The target is a nuclear transport factor 2 family protein from Rhodobacterales: MTIKSTIFAAAVAAVALSQVAGATSRQEEAVHQAHERYLAAINANDTDAFLATVTDDIVFIAPNSPVMVGKTQVGPWVRGYFDAVETSWQKTSVEFVVSGDWAFERYTYQAVDTPRAGGAASVDTGNGINIYRVGQDGVWRVARDVWATDGGPVVTLEGGTCMGVAAPC

The starting binder is a nanobody, numbered sequentially along its chain: QVQLVESGGGLVQPGGSLRLSCAASGFTLNSFYVNWYRQVPGQGLEWVTSISLRGKTYYADSVKGRFTVSRDNPKSTVSLQMNSLKPEDTGVYYCMALDVDRGITTHWGQGTQVTVSS

Backbone model:
Amino acid sequence: MTIKSTIFAAAVAAVALSQVAGATSRQEEAVHQAHERYLAAINANDTDAFLATVTDDIVFIAPNSPVMVGKTQVGPWVRGYFDAVETSWQKTSVEFVVSGDWAFERYTYQAVDTPRAGGAASVDTGNGINIYRVGQDGVWRVARDVWATDGGPVVTLEGGTCMGVAAPC
Amino acid sequence: QVQLVESGGGLVQPGGSLRLSCAASGFTLNSFYVNWYRQVPGQGLEWVTSISLRGKTYYADSVKGRFTVSRDNPKSTVSLQMNSLKPEDTGVYYCMALDVDRGITTHWGQGTQVTVSS
């Protein structure tokens, strides 16, 4: 082995490792941006914005509901939700993995729902998994969202729940 | 205690009509977003129509112009008028009330069979 061959091998390995690290960081940032767009669309209570953040074959597995497949099933469900309440979701990522064209996120959530017809807000907390897929257009979107409630929603006392949601409790 | 009951299903010839009804037991439907879904044989669950608590209606493309959803607040019922029925409309029809007073939950009926066949 010549000094040139050893230098080329080290340089190629270093460049390959650097490109892998840079690509992984760029993919992770892209998936984080997909998460932020999805959450922002939910918090805008905007069905069209929401549908732009999901894949065509989106699957919802919601509490006490049949599995919903595709935008034609998920869209009407989400529209009904946004028509009935003003919703505010907070999600905290607990686990996050990007692998190839797929990613998943395990999250905890709090949803505060205020009926548009009036009445007390309610709070639901729980856990879920988002699965993301990159499309041929290079855009990461939510492909699956599955969640489970901790113990079912709690009707708030004015300004929050006594179970540790919002400051007034 | 909370129960939705669908009724009005049956056997009808192509081009015929049926009127489905969804009634609540243990609560009223007046303040709920109500959906109709159908489970078609060999297929998954398909959304058919929705009616908001303020009366705005939405329809799947496959039923627009043929189906009409309405609510009768004095009777606490939601109805689905199905005209010009096709064999493809055959399935079990479910109503679902979206309960958002205490977070996202859904209340489903047991379903009513609609069969469109010669």

The site centres on a helical stretch of the target that presents Pro76, Trp77, Arg79, Gly80, Tyr81, Asp83 and Ala84, bordered by strands and loops. The nanobody's CDR3 covers the two aromatic residues, its Tyr33 and Tyr58 meet Asp83, and its framework reaches Pro66, Gln73 and Pro76. All structures and binding outcomes here are computed predictions, not measurements.

## Trial 1: position 98

Leu98→Ala is expected to hurt binding badly. This CDR3 leucine lies against the target's Trp77, Gly80 and Tyr81, whereas the alanine variant cannot be placed reliably. A methyl group probably leaves too much of that hydrophobic surface uncovered. The starting sequence remains the working design.

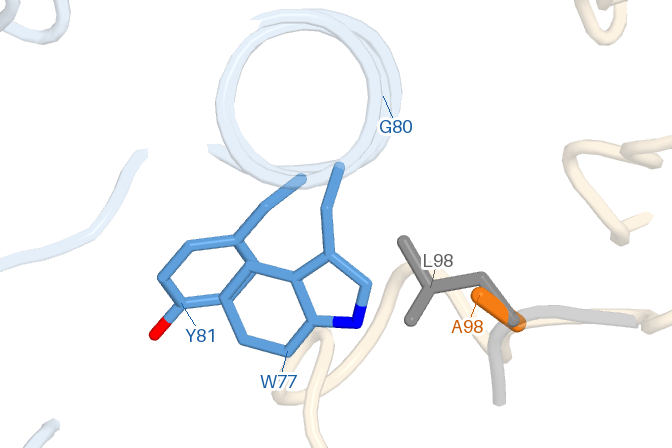
Leu98→Ala laid onto the earlier pose near Trp77, Gly80 and Tyr81, with the old side chain gray, the new one orange and target residues blue. Throughout, dashed lines are the polar contacts of just the one model drawn; some don't hold up in repeat predictions, and the text doesn't count them.

## Trial 2: position 33

With Tyr33→Arg, predicted binding is far weaker. The CDR1 tyrosine rests on the target's Gly80 and Asp83; with arginine, no dependable pose emerges. Glycine leaves a flat patch of helix that plausibly suits a ring better than a flexible, charged chain. Tyr33 stays.

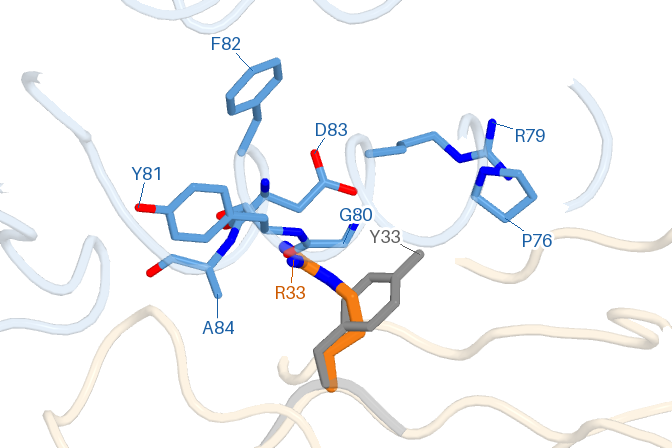
Tyr33→Arg laid onto the earlier pose, beside target Arg79, Gly80 and Asp83.

## Trial 3: position 104

Ile104→Val is predicted to improve binding. In CDR3, isoleucine touches the target's Trp77 and Tyr81; valine keeps Tyr81 and meets Asp113 in place of Trp77. One carbon shorter but still branched and nonpolar, it may fit more easily between helix and strand. Val104 enters the working design.

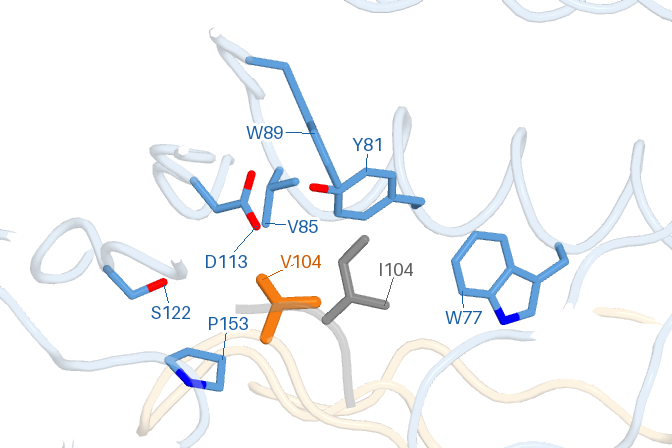
Ile104→Val among target Trp77, Tyr81 and Asp113.

## Trial 4: position 98

The modelled interaction gets stronger with Leu98→Ile. In the working design leucine leans on the target's Tyr81, while isoleucine sits over Gly80, and the binder's Tyr37 gains a hydrogen bond to the Gln73 backbone. Branching nearer the main chain may seat the same hydrophobic bulk better against the helix. Ile98 is carried forward.

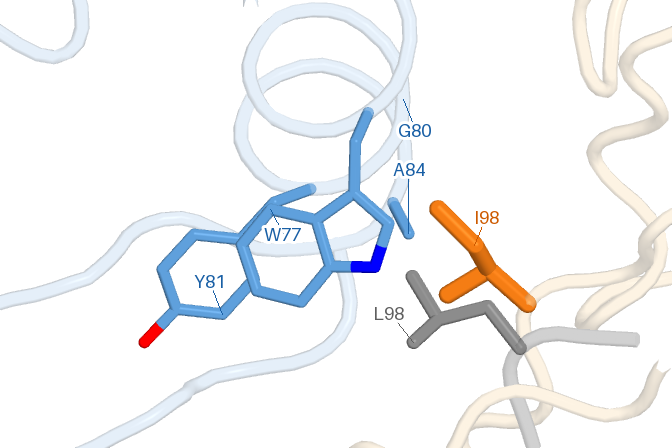
Leu98→Ile facing target Gly80 and Tyr81.

## Trial 5: positions 53 and 104

For Leu53→Asn with Val104→Leu, the predicted effect is negative. In CDR2, residue 53 loses its backbone hydrogen bond to the target's Asp83 and only grazes Ala84. Leu104 keeps Tyr81 but trades Val85 and Asp113 for Trp77.

The pose shifts: the binder's Ser52 and Arg54 now hydrogen-bond to Asp83 and its Trp47 meets Arg79, but Tyr33 leaves Asp83 and Ile98 leaves Gly80. The new contacts apparently fail to compensate. Neither mutation can be blamed alone, and neither is kept.

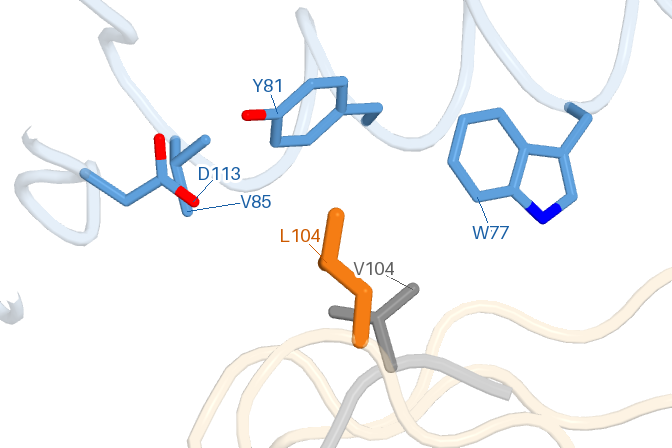
Val104→Leu with target Trp77, Tyr81, Val85 and Asp113.

## Trial 6: position 58

Tyr58→Trp leaves predicted binding essentially unchanged. Either ring at this CDR2 position lies against the target's Arg79, as aromatic faces often do with arginine. The binder's Tyr33 adds packing on Arg79 and a hydrogen bond to the Pro76 backbone, without evident benefit. The working design keeps Tyr58.

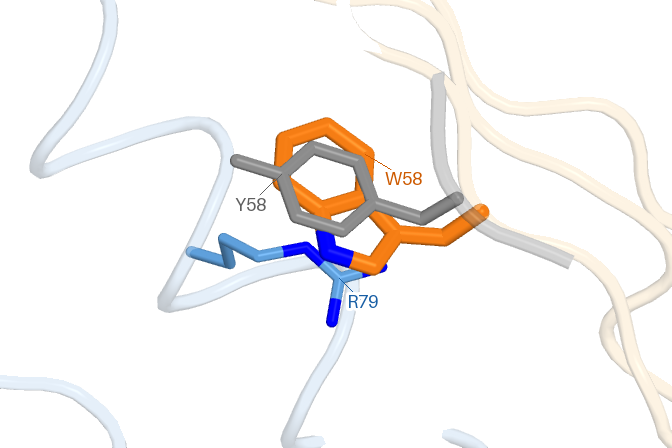
Tyr58→Trp beside target Arg79.

## Trial 7: positions 35 and 53

Together, Asn35→Gly and Leu53→Asn are predicted to impair binding. Glycine removes a CDR1 hydrogen bond to the target's Pro76 backbone, and Asn53 gives up the backbone bond to Asp83, merely brushing that residue and Ala117. The binder's Tyr33 takes up a bond to Pro76 but loses its hold on Arg79 and Asp83, and Thr106 loses its bond to the target's Ser65.

Both variants containing Asn53 fare worse, which casts suspicion on it without isolating it. The pair is dropped.

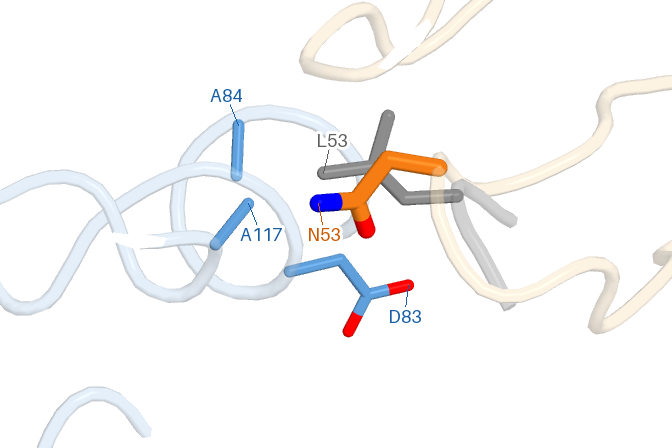
Leu53→Asn near target Asp83, Ala84 and Ala117.

## Trial 8: position 35

Asn35→Arg has a strongly negative predicted effect. The compact amide hydrogen-bonds to the target's Pro76 backbone, while the arginine variant has no trustworthy placement. So close to the helix, a long cationic side chain probably lacks room. Asn35 remains.

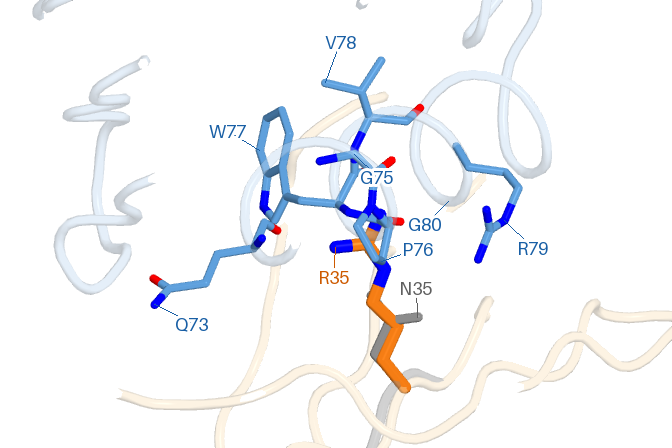
Asn35→Arg laid onto the earlier pose, near target Pro76, Trp77 and Gly80.

## Trial 9: positions 102 and 104

Predicted binding is much weaker with Arg102→Gly and Val104→Lys. Arg102 only skims the target's Pro153 and Val155, whereas Val104 nestles against Tyr81, Val85 and Asp113. The variant's pose is uncertain. Lysine may bring charge into a largely nonpolar niche, despite the nearby aspartate, and glycine may loosen CDR3; the effects cannot be separated. Both are discarded.

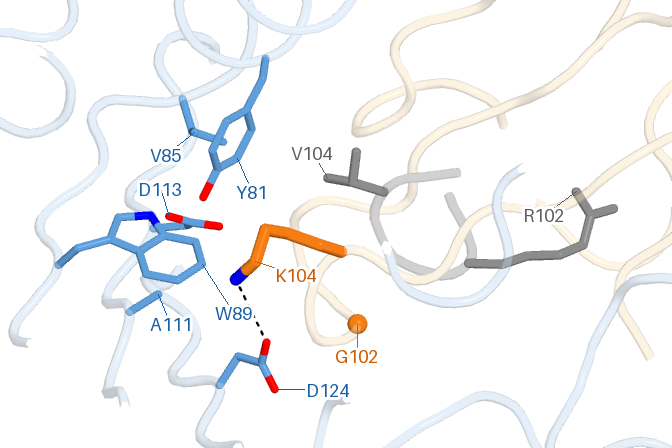
Val104→Lys and Arg102→Gly, with target Tyr81, Val85 and Asp113.

## Trial 10: position 33

Tyr33→Arg, now on the updated working design, is again expected to hurt severely. Here the tyrosine hydrogen-bonds to the target's Arg79 as well as covering Gly80 and Asp83. Arginine again gives no credible pose. Any attraction to Asp83 may be outweighed by losing the ring and approaching Arg79's positive charge, so Tyr33 is retained.

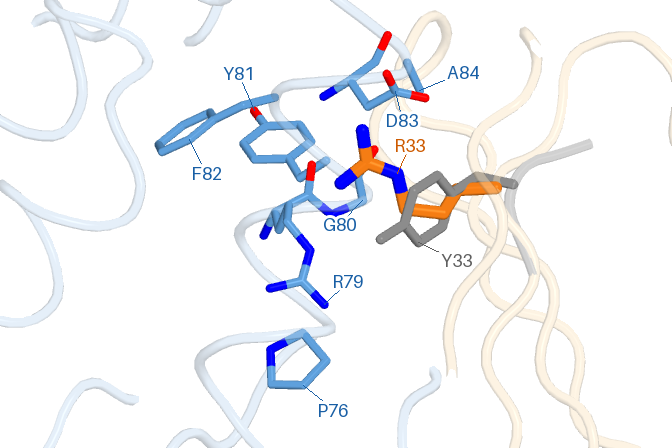
Tyr33→Arg laid onto the earlier pose, facing target Arg79, Gly80 and Asp83.

## Trial 11: position 50

The modelled interaction gets weaker with Ser50→Ala. This CDR2 serine hydrogen-bonds to the target's Arg79; alanine makes no lasting contact, and the binder's Tyr33 also loses its bond to Arg79. Since the mutation removes only a hydroxyl, that group likely supports a small polar network. Ser50 stays.

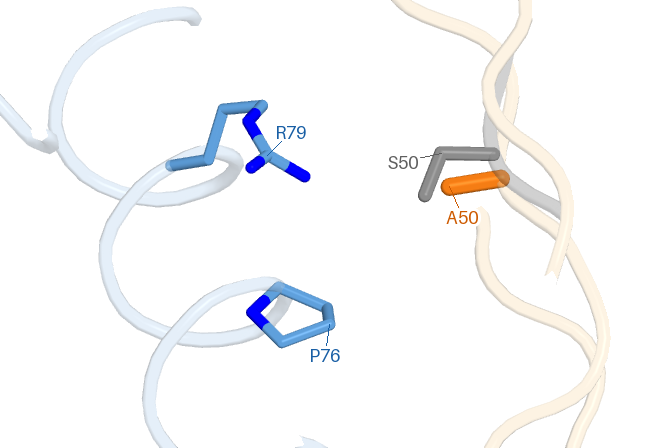
Ser50→Ala near target Pro76 and Arg79.

## Trial 12: position 101

Asp101→His is predicted to impair binding. The CDR3 aspartate hardly reaches the target's Val155, and histidine has no persistent contact. Elsewhere in the binder, Val104 loses the target's Asp113 and Tyr33 gains packing on Arg79. Direct contacts explain little here, though a change in loop shape is possible. Asp101 is kept.

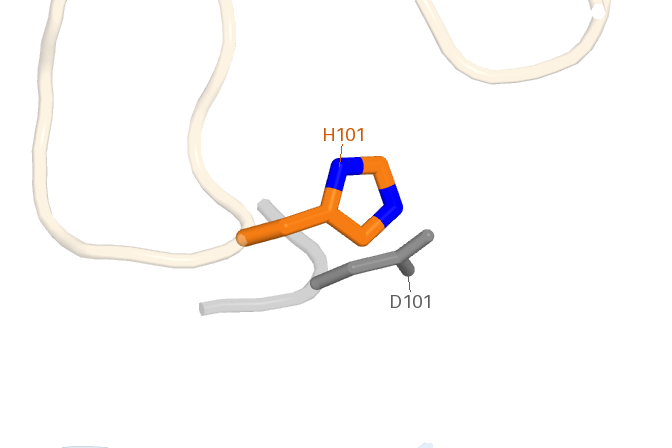
Asp101→His, with no target residue close enough to be drawn.

## Trial 13: positions 50 and 58

Ser50→Glu with Tyr58→Phe makes predicted binding far weaker. Glu50 replaces serine's hydrogen bond with a salt bridge to the target's Arg79, and Phe58 still lies against that arginine, but the binder's Tyr33 loses its bond to it.

These contacts do not account for so large a decline. Crowding, the cost of burying a carboxylate or the missing tyrosine hydroxyl could each contribute. The working design is unchanged.

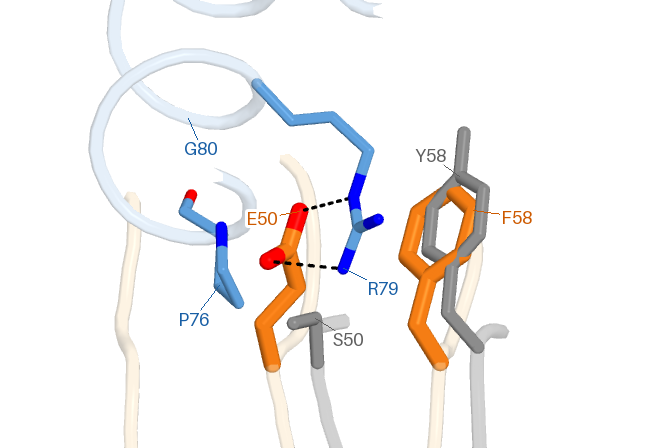
Ser50→Glu and Tyr58→Phe around target Arg79.

## Trial 14: positions 53 and 106

Leu53→Phe with Thr106→Tyr makes predicted binding far stronger. Residue 53 exchanges its backbone bond to the target's Asp83 for packing on the Arg116–Ala117 loop. In CDR3, Tyr106 keeps threonine's contact with Trp77 but not its hydrogen bond to Ser65.

The framework adjusts too: Leu45 settles on the target's Pro66, and Trp47's backbone bonds to Gln73, replacing bonds from Tyr37 and Leu45. Tyr33's bond to Arg79 disappears. Broader aromatic packing plausibly outweighs the lost hydrogen bonds, although neither ring can be credited alone. Both join the working design.

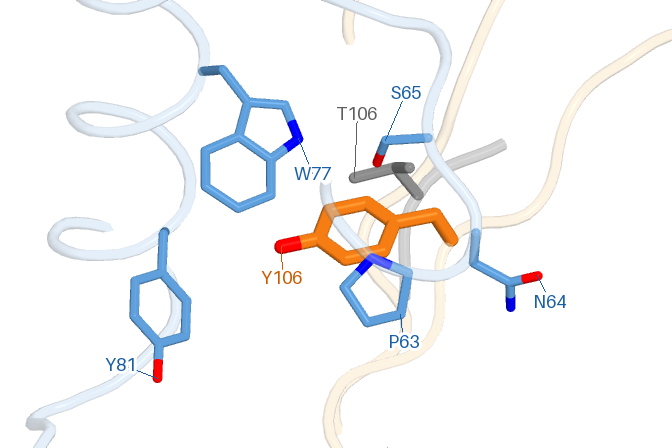
Thr106→Tyr with target Ser65, Trp77 and Tyr81.

## Trial 15: positions 98 and 103

The predicted effect of Ile98→Gln with Gly103→Ala is strongly negative. Ile98 covers the target's Gly80 and Ala84, while Gly103 lightly touches Ser122, Pro153 and Val155; the variant cannot be positioned with confidence. A polar amide on that nonpolar patch is a plausible cause, though alanine could also restrict the CDR3 turn. Neither is adopted.

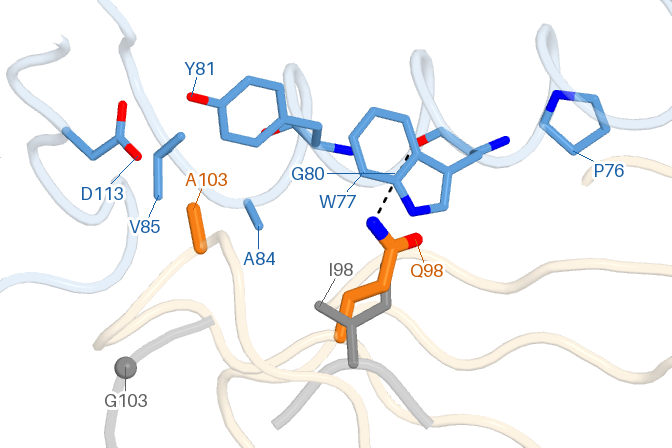
Ile98→Gln and Gly103→Ala, with target Gly80, Tyr81 and Ala84.

## What the target wants

The best design comes from trial 14 and carries Leu53→Phe, Leu98→Ile, Ile104→Val and Thr106→Tyr. Its predicted binding is far stronger than the starting nanobody's, with a confidently modelled interface.

Its sequence is: QVQLVESGGGLVQPGGSLRLSCAASGFTLNSFYVNWYRQVPGQGLEWVTSISFRGKTYYADSVKGRFTVSRDNPKSTVSLQMNSLKPEDTGVYYCMAIDVDRGVTYHWGQGTQVTVSS

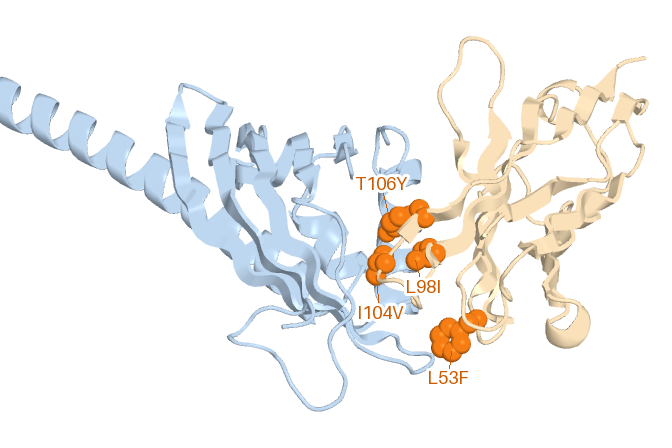
The final complex, with the target pale blue, the binder pale orange and side chains that differ from the start as orange spheres.

The predictions favor branched, nonpolar CDR3 side chains along the target helix: Ile98 over Gly80 and Ala84, and the smaller Val104 against Tyr81, Val85 and Asp113. Around them they favor aromatics, with Tyr33 on Gly80 and Asp83, tyrosine or tryptophan at 58 on Arg79 and, as a pair, Phe53 on the Arg116–Ala117 loop and Tyr106 on Trp77. The binder's Val100, Leu45, Trp47 and Trp108 complete the interface but were never varied.

Small polar residues are preferred at binder positions 35 and 50, and aspartate over histidine at 101. The predictions argue against alanine at 98 or 50 and arginine at 33 or 35. Paired mutations also caution, less conclusively, against Gln98, Lys104, Asn53 and Glu50. On this surface, close shape fit appears to matter more than an added charge or hydrogen bond.